# Substitutions in a minibinder against a YaeQ family protein

The target was a YaeQ family protein with the sequence: MALSATVFKVELGVSDIDHGYYADHTLTVARHPSETDERMVVRLLAFGLRAHRLSDVDGELAFGAGLSTPGVPDLRLADYTGRILEWINVGQPDERALSKAASQADQVLLFPFAAGVATWWRTVRPKVGRLANLSVVQIPHPPVQQLAQTVDRRVSAQVMVMEGLVTMTVGGVDVTFTPEPLE

The starting minibinder had the sequence: SEEEEKRADKEAKEMIKHFLKWARKVYSLEIIRFMFEILKRKLAKNPKNKKLIEELERGVKEILEAKQ

Predicted complex (target, then binder):
Amino acid sequence: MALSATVFKVELGVSDIDHGYYADHTLTVARHPSETDERMVVRLLAFGLRAHRLSDVDGELAFGAGLSTPGVPDLRLADYTGRILEWINVGQPDERALSKAASQADQVLLFPFAAGVATWWRTVRPKVGRLANLSVVQIPHPPVQQLAQTVDRRVSAQVMVMEGLVTMTVGGVDVTFTPEPLE
Amino acid sequence: SEEEEKRADKEAKEMIKHFLKWARKVYSLEIIRFMFEILKRKLAKNPKNKKLIEELERGVKEILEAKQ
Repeated sequence: MALSATVFKVELGVSDIDHGYYADHTLTVARHPSETDERMVVRLLAFGLRAHRLSDVDGELAFGAGLSTPGVPDLRLADYTGRILEWINVGQPDERALSKAASQADQVLLFPFAAGVATWWRTVRPKVGRLANLSVVQIPHPPVQQLAQTVDRRVSAQVMVMEGLVTMTVGGVDVTFTPEPLE
Repeated sequence: SEEEEKRADKEAKEMIKHFLKWARKVYSLEIIRFMFEILKRKLAKNPKNKKLIEELERGVKEILEAKQ
């Protein structure tokens, strides 16, 4: 691999009121040169949204390399035997990548967020609709664009979840939105 | 049950402590006010949370005054 990743140091607070989970995480996150700040923000958000699962399982929630490589999760929740409990991707992967993820993990969680989500989902859904372990939850794009403007090499961030509303703070900028399940 | 009430009490205390920590550190005044009202209503559903509500109110008042 010839490309060098930029390393970000993130202090992430998680206040998941819906799941009763309150914790602070000190994260080291690699972002490859082709990964946008928007995508990295959504990876941080996904961590915050799924961290409550650490109360339910003996395992680890870990970031991948930061740029989507076919067959690699952006985040994974794995138990200490290496069994992948949650395979998490952000963005809009094709049906082949999704089917492969579904065969390797108990659950696949997908967070599309960029422009063109509706068109992408229309194309992909008929081909993956039979995957019983796939969940797709759209993150609205304007909040992601806002948060991406404030990302720095060292950042404090916060994710709060309450009654289905998500508030994310990055570098002093707050946004509130509702993640939207896609069927 | 008594075990459910102890769990709820522990969660309420953790919620307030964690919210105030991050409100001092990162949240805007608008988010602090928004969340404060929702958290207060959530706590008020249980009369045993009266002292916790007072703690929340004091903490938020101090933070709002410091940020103005």

All structures and binding effects described here were predicted from computed models of the interface, and none was measured.

## The two helices and their connecting loop

Applied to the starting binder, F19Y was predicted to be neutral for binding. Neither ring made steady contact with the target from this helix 1 position, although binder M15 lost its contact with target I17. The starting sequence remained the working design.

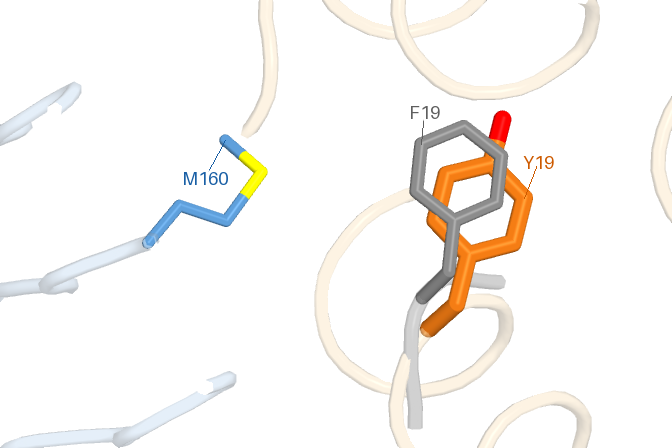
F19Y is shown near target M160, with the old side chain in gray, the new one in orange and the target in blue. Here and below, any dashes link polar atoms that lie close in one sampled model; only those that persist from model to model count as bonds in the text.

With F34V introduced into helix 2, binding was expected to weaken. Neither residue touched the target consistently, and the loss of packing between binder H18 and target G13 offered no clear explanation.

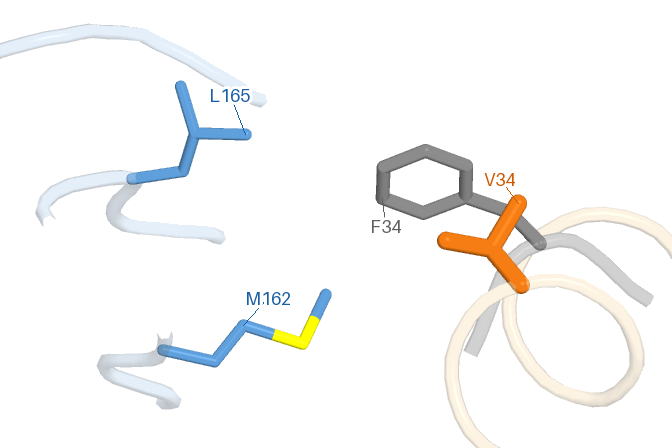
F34V is shown with target M162 and L165.

The I31M variant's predicted affinity was higher than that of the working design. In helix 2, isoleucine had rested against target D174, whereas methionine also reached T167, probably because it is longer and more flexible. Binder V26 gained a contact with target S156, and I31M was carried forward.

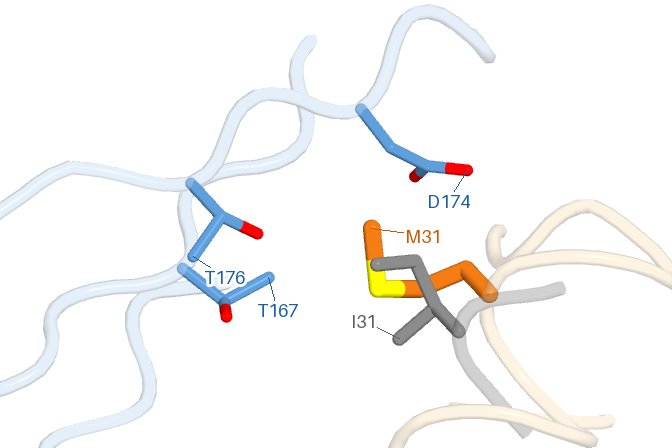
I31M is shown with target T167, D174 and T176.

Versus the working design, W22H was predicted to bind far worse. The helix 1 tryptophan had covered target E11, L12, G13, D24 and Q158 and hydrogen-bonded to D24. The histidine variant could not be placed reliably, suggesting that a smaller ring could not anchor this broad patch.

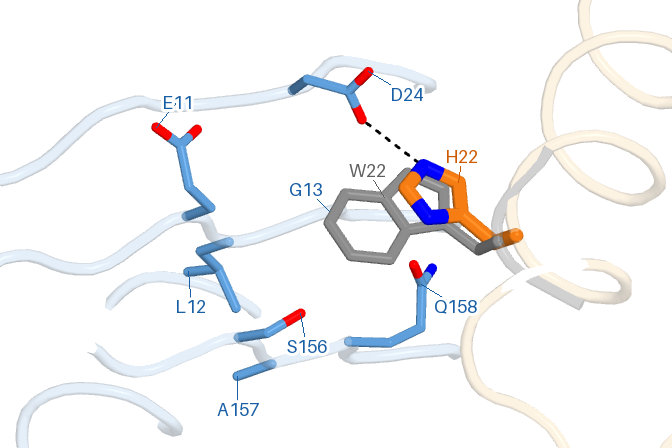
W22H is shown with target residues including E11, L12, G13, D24 and Q158.

The binder with I38K was expected to bind more avidly than the working design. Lysine preserved the contact from helix 2 to target M162 and added a salt bridge to E163, plausibly because it combines a nonpolar stem with a positive tip. Binder Y27 and L39 gained contacts, while H18 and W22 lost some. I38K was retained.

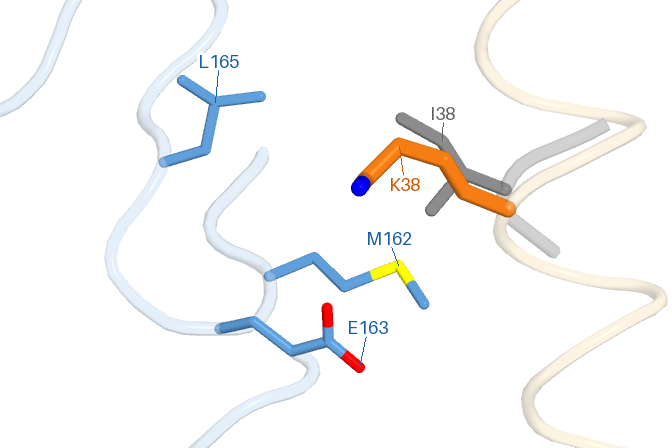
I38K is shown with target M162, E163 and L165.

M35R, also in helix 2, was predicted to be strongly detrimental. Arginine lay against target M160, as methionine had, and added a hydrogen bond to T167. These contacts did not explain the loss, although confining a bulky charged group beside M160 may have been costly.

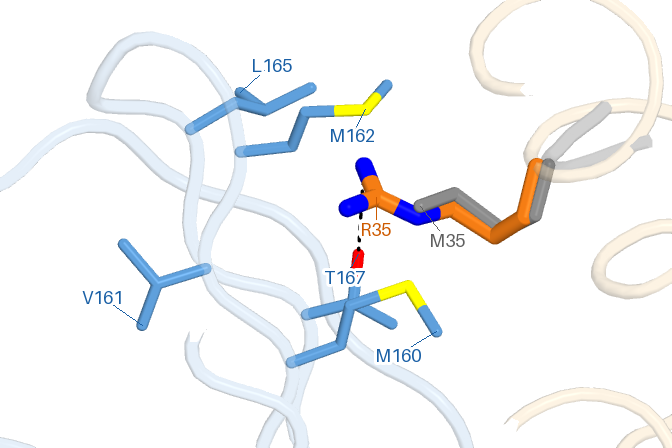
M35R is shown with target M160, V161, M162, L165 and T167.

With Y27F in the connecting loop, computed binding stayed about the same. Phenylalanine kept the contacts with target Q158, M160 and T169 but lost the hydrogen bond to Q158, suggesting that the hydroxyl contributed little. The working design kept tyrosine.

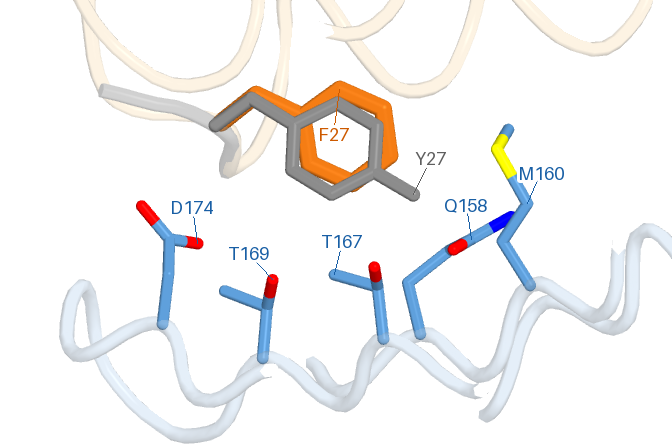
Y27F is shown with target residues including Q158, M160 and T169.

## Side chains along the helical faces

The M15Q variant's modelled affinity was far lower than that of the working design. Methionine in helix 1 had nestled against target I17 and Y22, whereas glutamine gave no dependable binding arrangement. A polar amide probably suited this hydrophobic patch poorly.

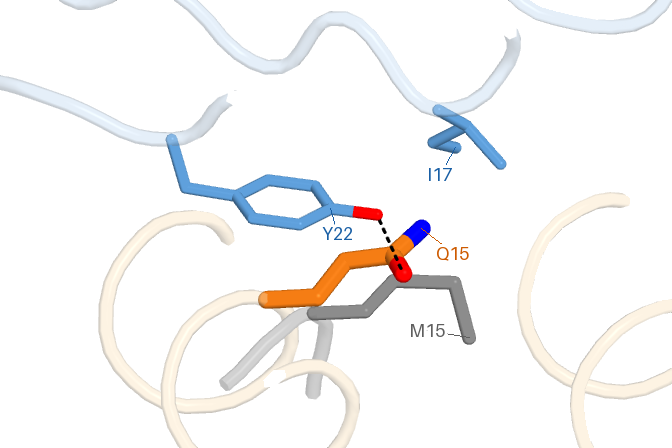
M15Q is shown with target I17 and Y22.

Compared with the working design, the E11P variant was predicted to bind worse. The binder's glutamate had touched target G20, while proline made no lasting contact. Although binder L39 gained packing against target I17, proline lacks a backbone amide hydrogen and may have disturbed helix 1.

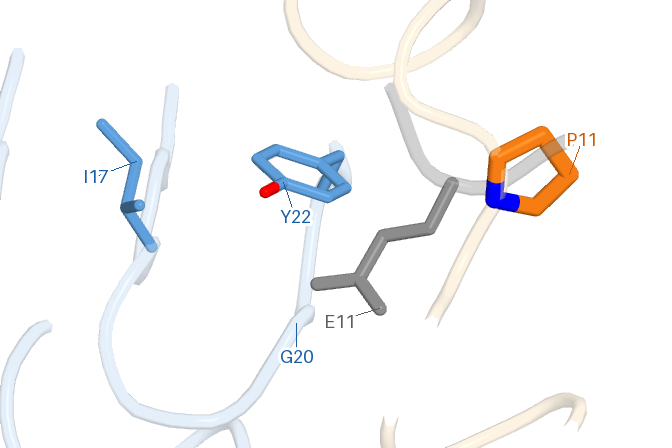
Binder E11P is shown with target I17, G20 and Y22.

The binder with W22S was expected to bind much less avidly. Serine hydrogen-bonded to target Q158 but gave up tryptophan's packing against L12, G13, D24 and Q158 and its bond to D24. New contacts from binder M35 and L39 did not compensate, again suggesting a need for the large ring.

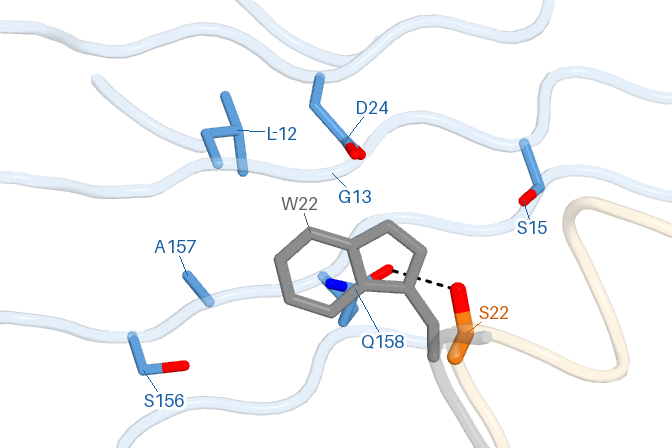
W22S is shown with target residues including L12, G13, D24 and Q158.

F34N was predicted to be neutral and was not adopted. In this working design, phenylalanine touched target L165, and asparagine lost that contact at no evident cost. The contacts did not explain why valine, tested in an earlier background, had been less well tolerated.

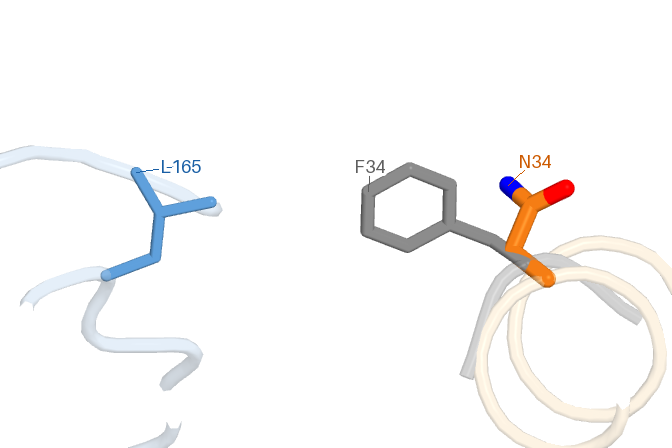
F34N is shown with target L165.

When E11F was introduced into the binder, computed binding weakened sharply. Glutamate's contact with target G20 gave way to a glancing touch on Y22. The ring may have been left largely exposed, but the contacts alone did not account for so large a loss.

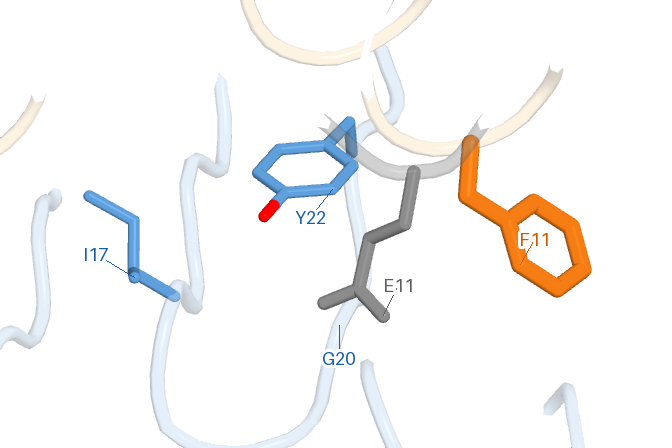
Binder E11F is shown with target I17, G20 and Y22.

The predicted affinity of the M35G variant was far lower than that of the working design. Glycine removed the side chain that had met target M160, and the complex could not be modelled with confidence. Lost packing and a more flexible helix 2 were both plausible causes.

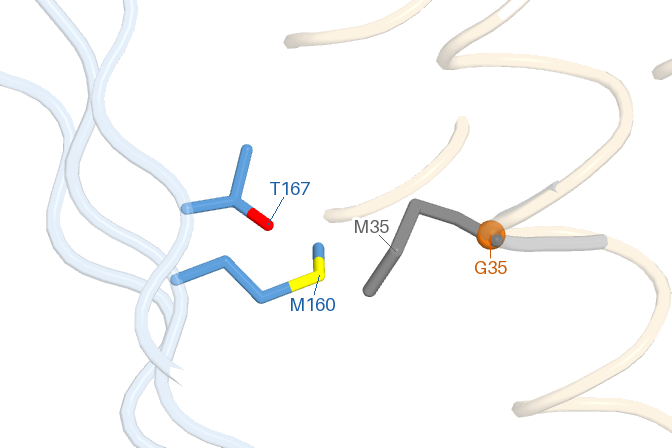
The M35G variant is laid onto the earlier design's pose, with target M160 and T167.

Versus the working design, H18F was predicted to bind worse. The helix 1 histidine had contacted target G13, V14, S15 and Y22 and hydrogen-bonded to S15 and D24. Phenylalanine lay against Y22, A23 and D24 without those bonds, which suggested that the ring nitrogens mattered. Binder W22 also lost its packing against target D24.

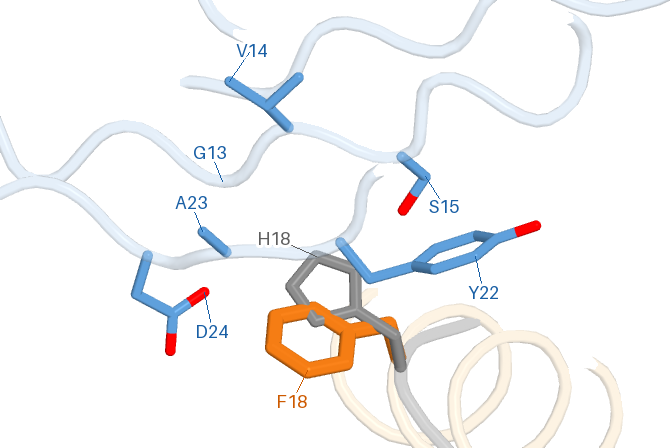
H18F is shown with target G13, V14, S15, Y22, A23 and D24.

## The target surface from Q158 to T176

The binder with M35Q was expected to bind more avidly than the working design. Glutamine kept the contact with target M160 and added a hydrogen bond to T167. Because arginine had done the same, glutamine's smaller size and neutrality probably made the difference. Elsewhere, binder K45 formed a salt bridge with target E163 and binder W22 regained target E11, while the binder's loop lost some contacts. M35Q was carried forward.

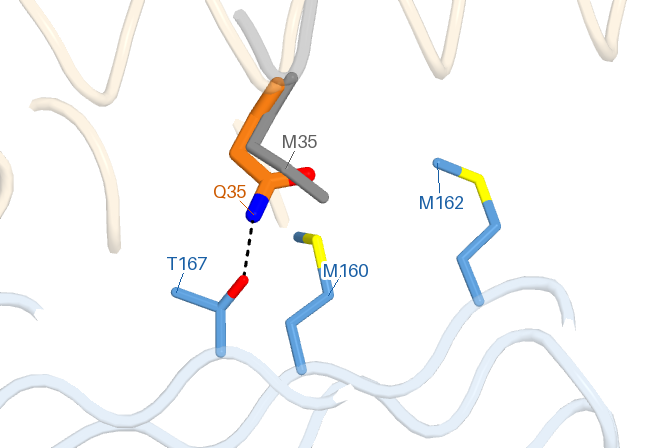
M35Q is shown with target M160, M162 and T167.

Applied to this binder, K38E was predicted to be detrimental. Lysine had touched target M162 and L165, whereas glutamate retained only M162, and binder L39 lost its own contact there. Repulsion from target E163 may have contributed, although K38 formed no steady salt bridge in this working design.

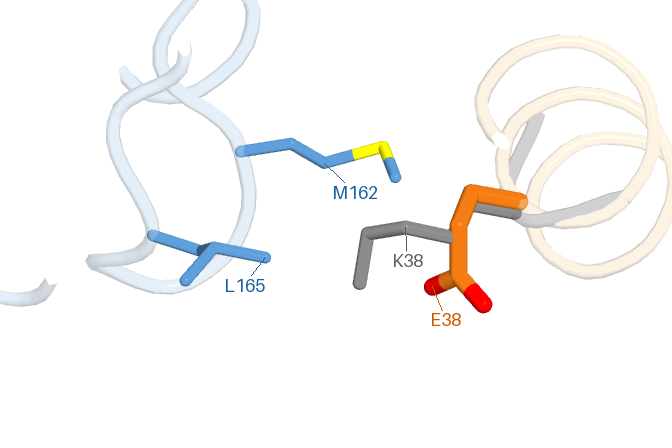
K38E is shown with target M162 and L165.

With Y27N introduced, binding was predicted to improve greatly. Tyrosine had contacted target Q158 and T169 and hydrogen-bonded to Q158. Asparagine instead bonded to the backbone of target G171 and G172, rested against G172 and D174, and bonded to D174 through both its side chain and backbone. The binder shifted, bringing W22 onto target M160 and T167 and K25 onto target Q158. Binder E11 left target G20 and Y22, and binder M15 also left Y22. The compact amide apparently suited the target loop, although its bonds could not be separated from the wider rearrangement as a cause. Y27N was retained.

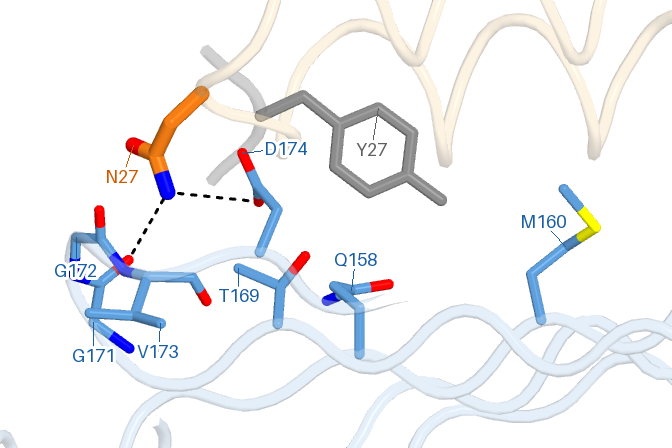
Y27N is shown with target residues including Q158, T169, G171, G172 and D174.

## The interface as a whole

The best design combined Y27N, I31M, M35Q and I38K. Its interface was modelled with confidence, and it was predicted to bind far better than the starting binder.

Its sequence was: SEEEEKRADKEAKEMIKHFLKWARKVNSLEMIRFQFEKLKRKLAKNPKNKKLIEELERGVKEILEAKQ

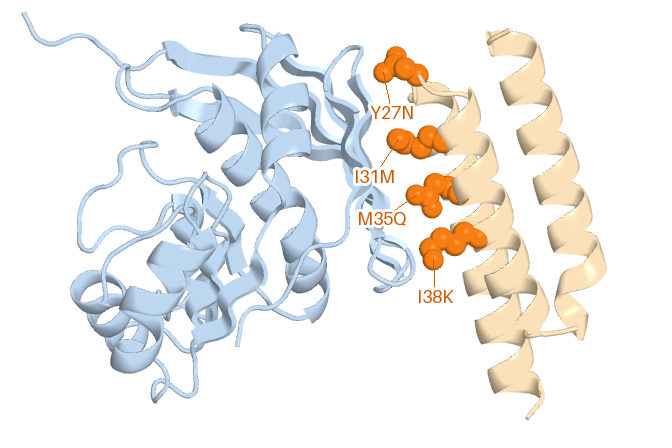
The final complex is shown with the target in pale blue, the binder in pale orange and the side chains that differ from the start as orange spheres.

Along the target surface from Q158 to T176, the predictions favored packing combined with well-placed polar groups. The preferred binder residues were a short amide at 27 for target G171, G172 and D174, a flexible nonpolar chain at 31 for T167 and D174, a neutral amide at 35 for M160 and T167, and a long positive chain at 38 for M162 and E163.

On helix 1, they favored hydrophobic M15, hydrogen-bonding H18, the large ring of W22, and glutamate over proline or phenylalanine at 11, although all were tested before the binder shifted. They disfavored smaller residues at binder position 22, a polar amide at 15, a nonpolar ring at 18, valine at 34, arginine or glycine at 35, and a negative charge at 38. A new hydrogen bond did not suffice in M35R or W22S, so the favored side chains appeared to be those whose size and charge also fitted the site.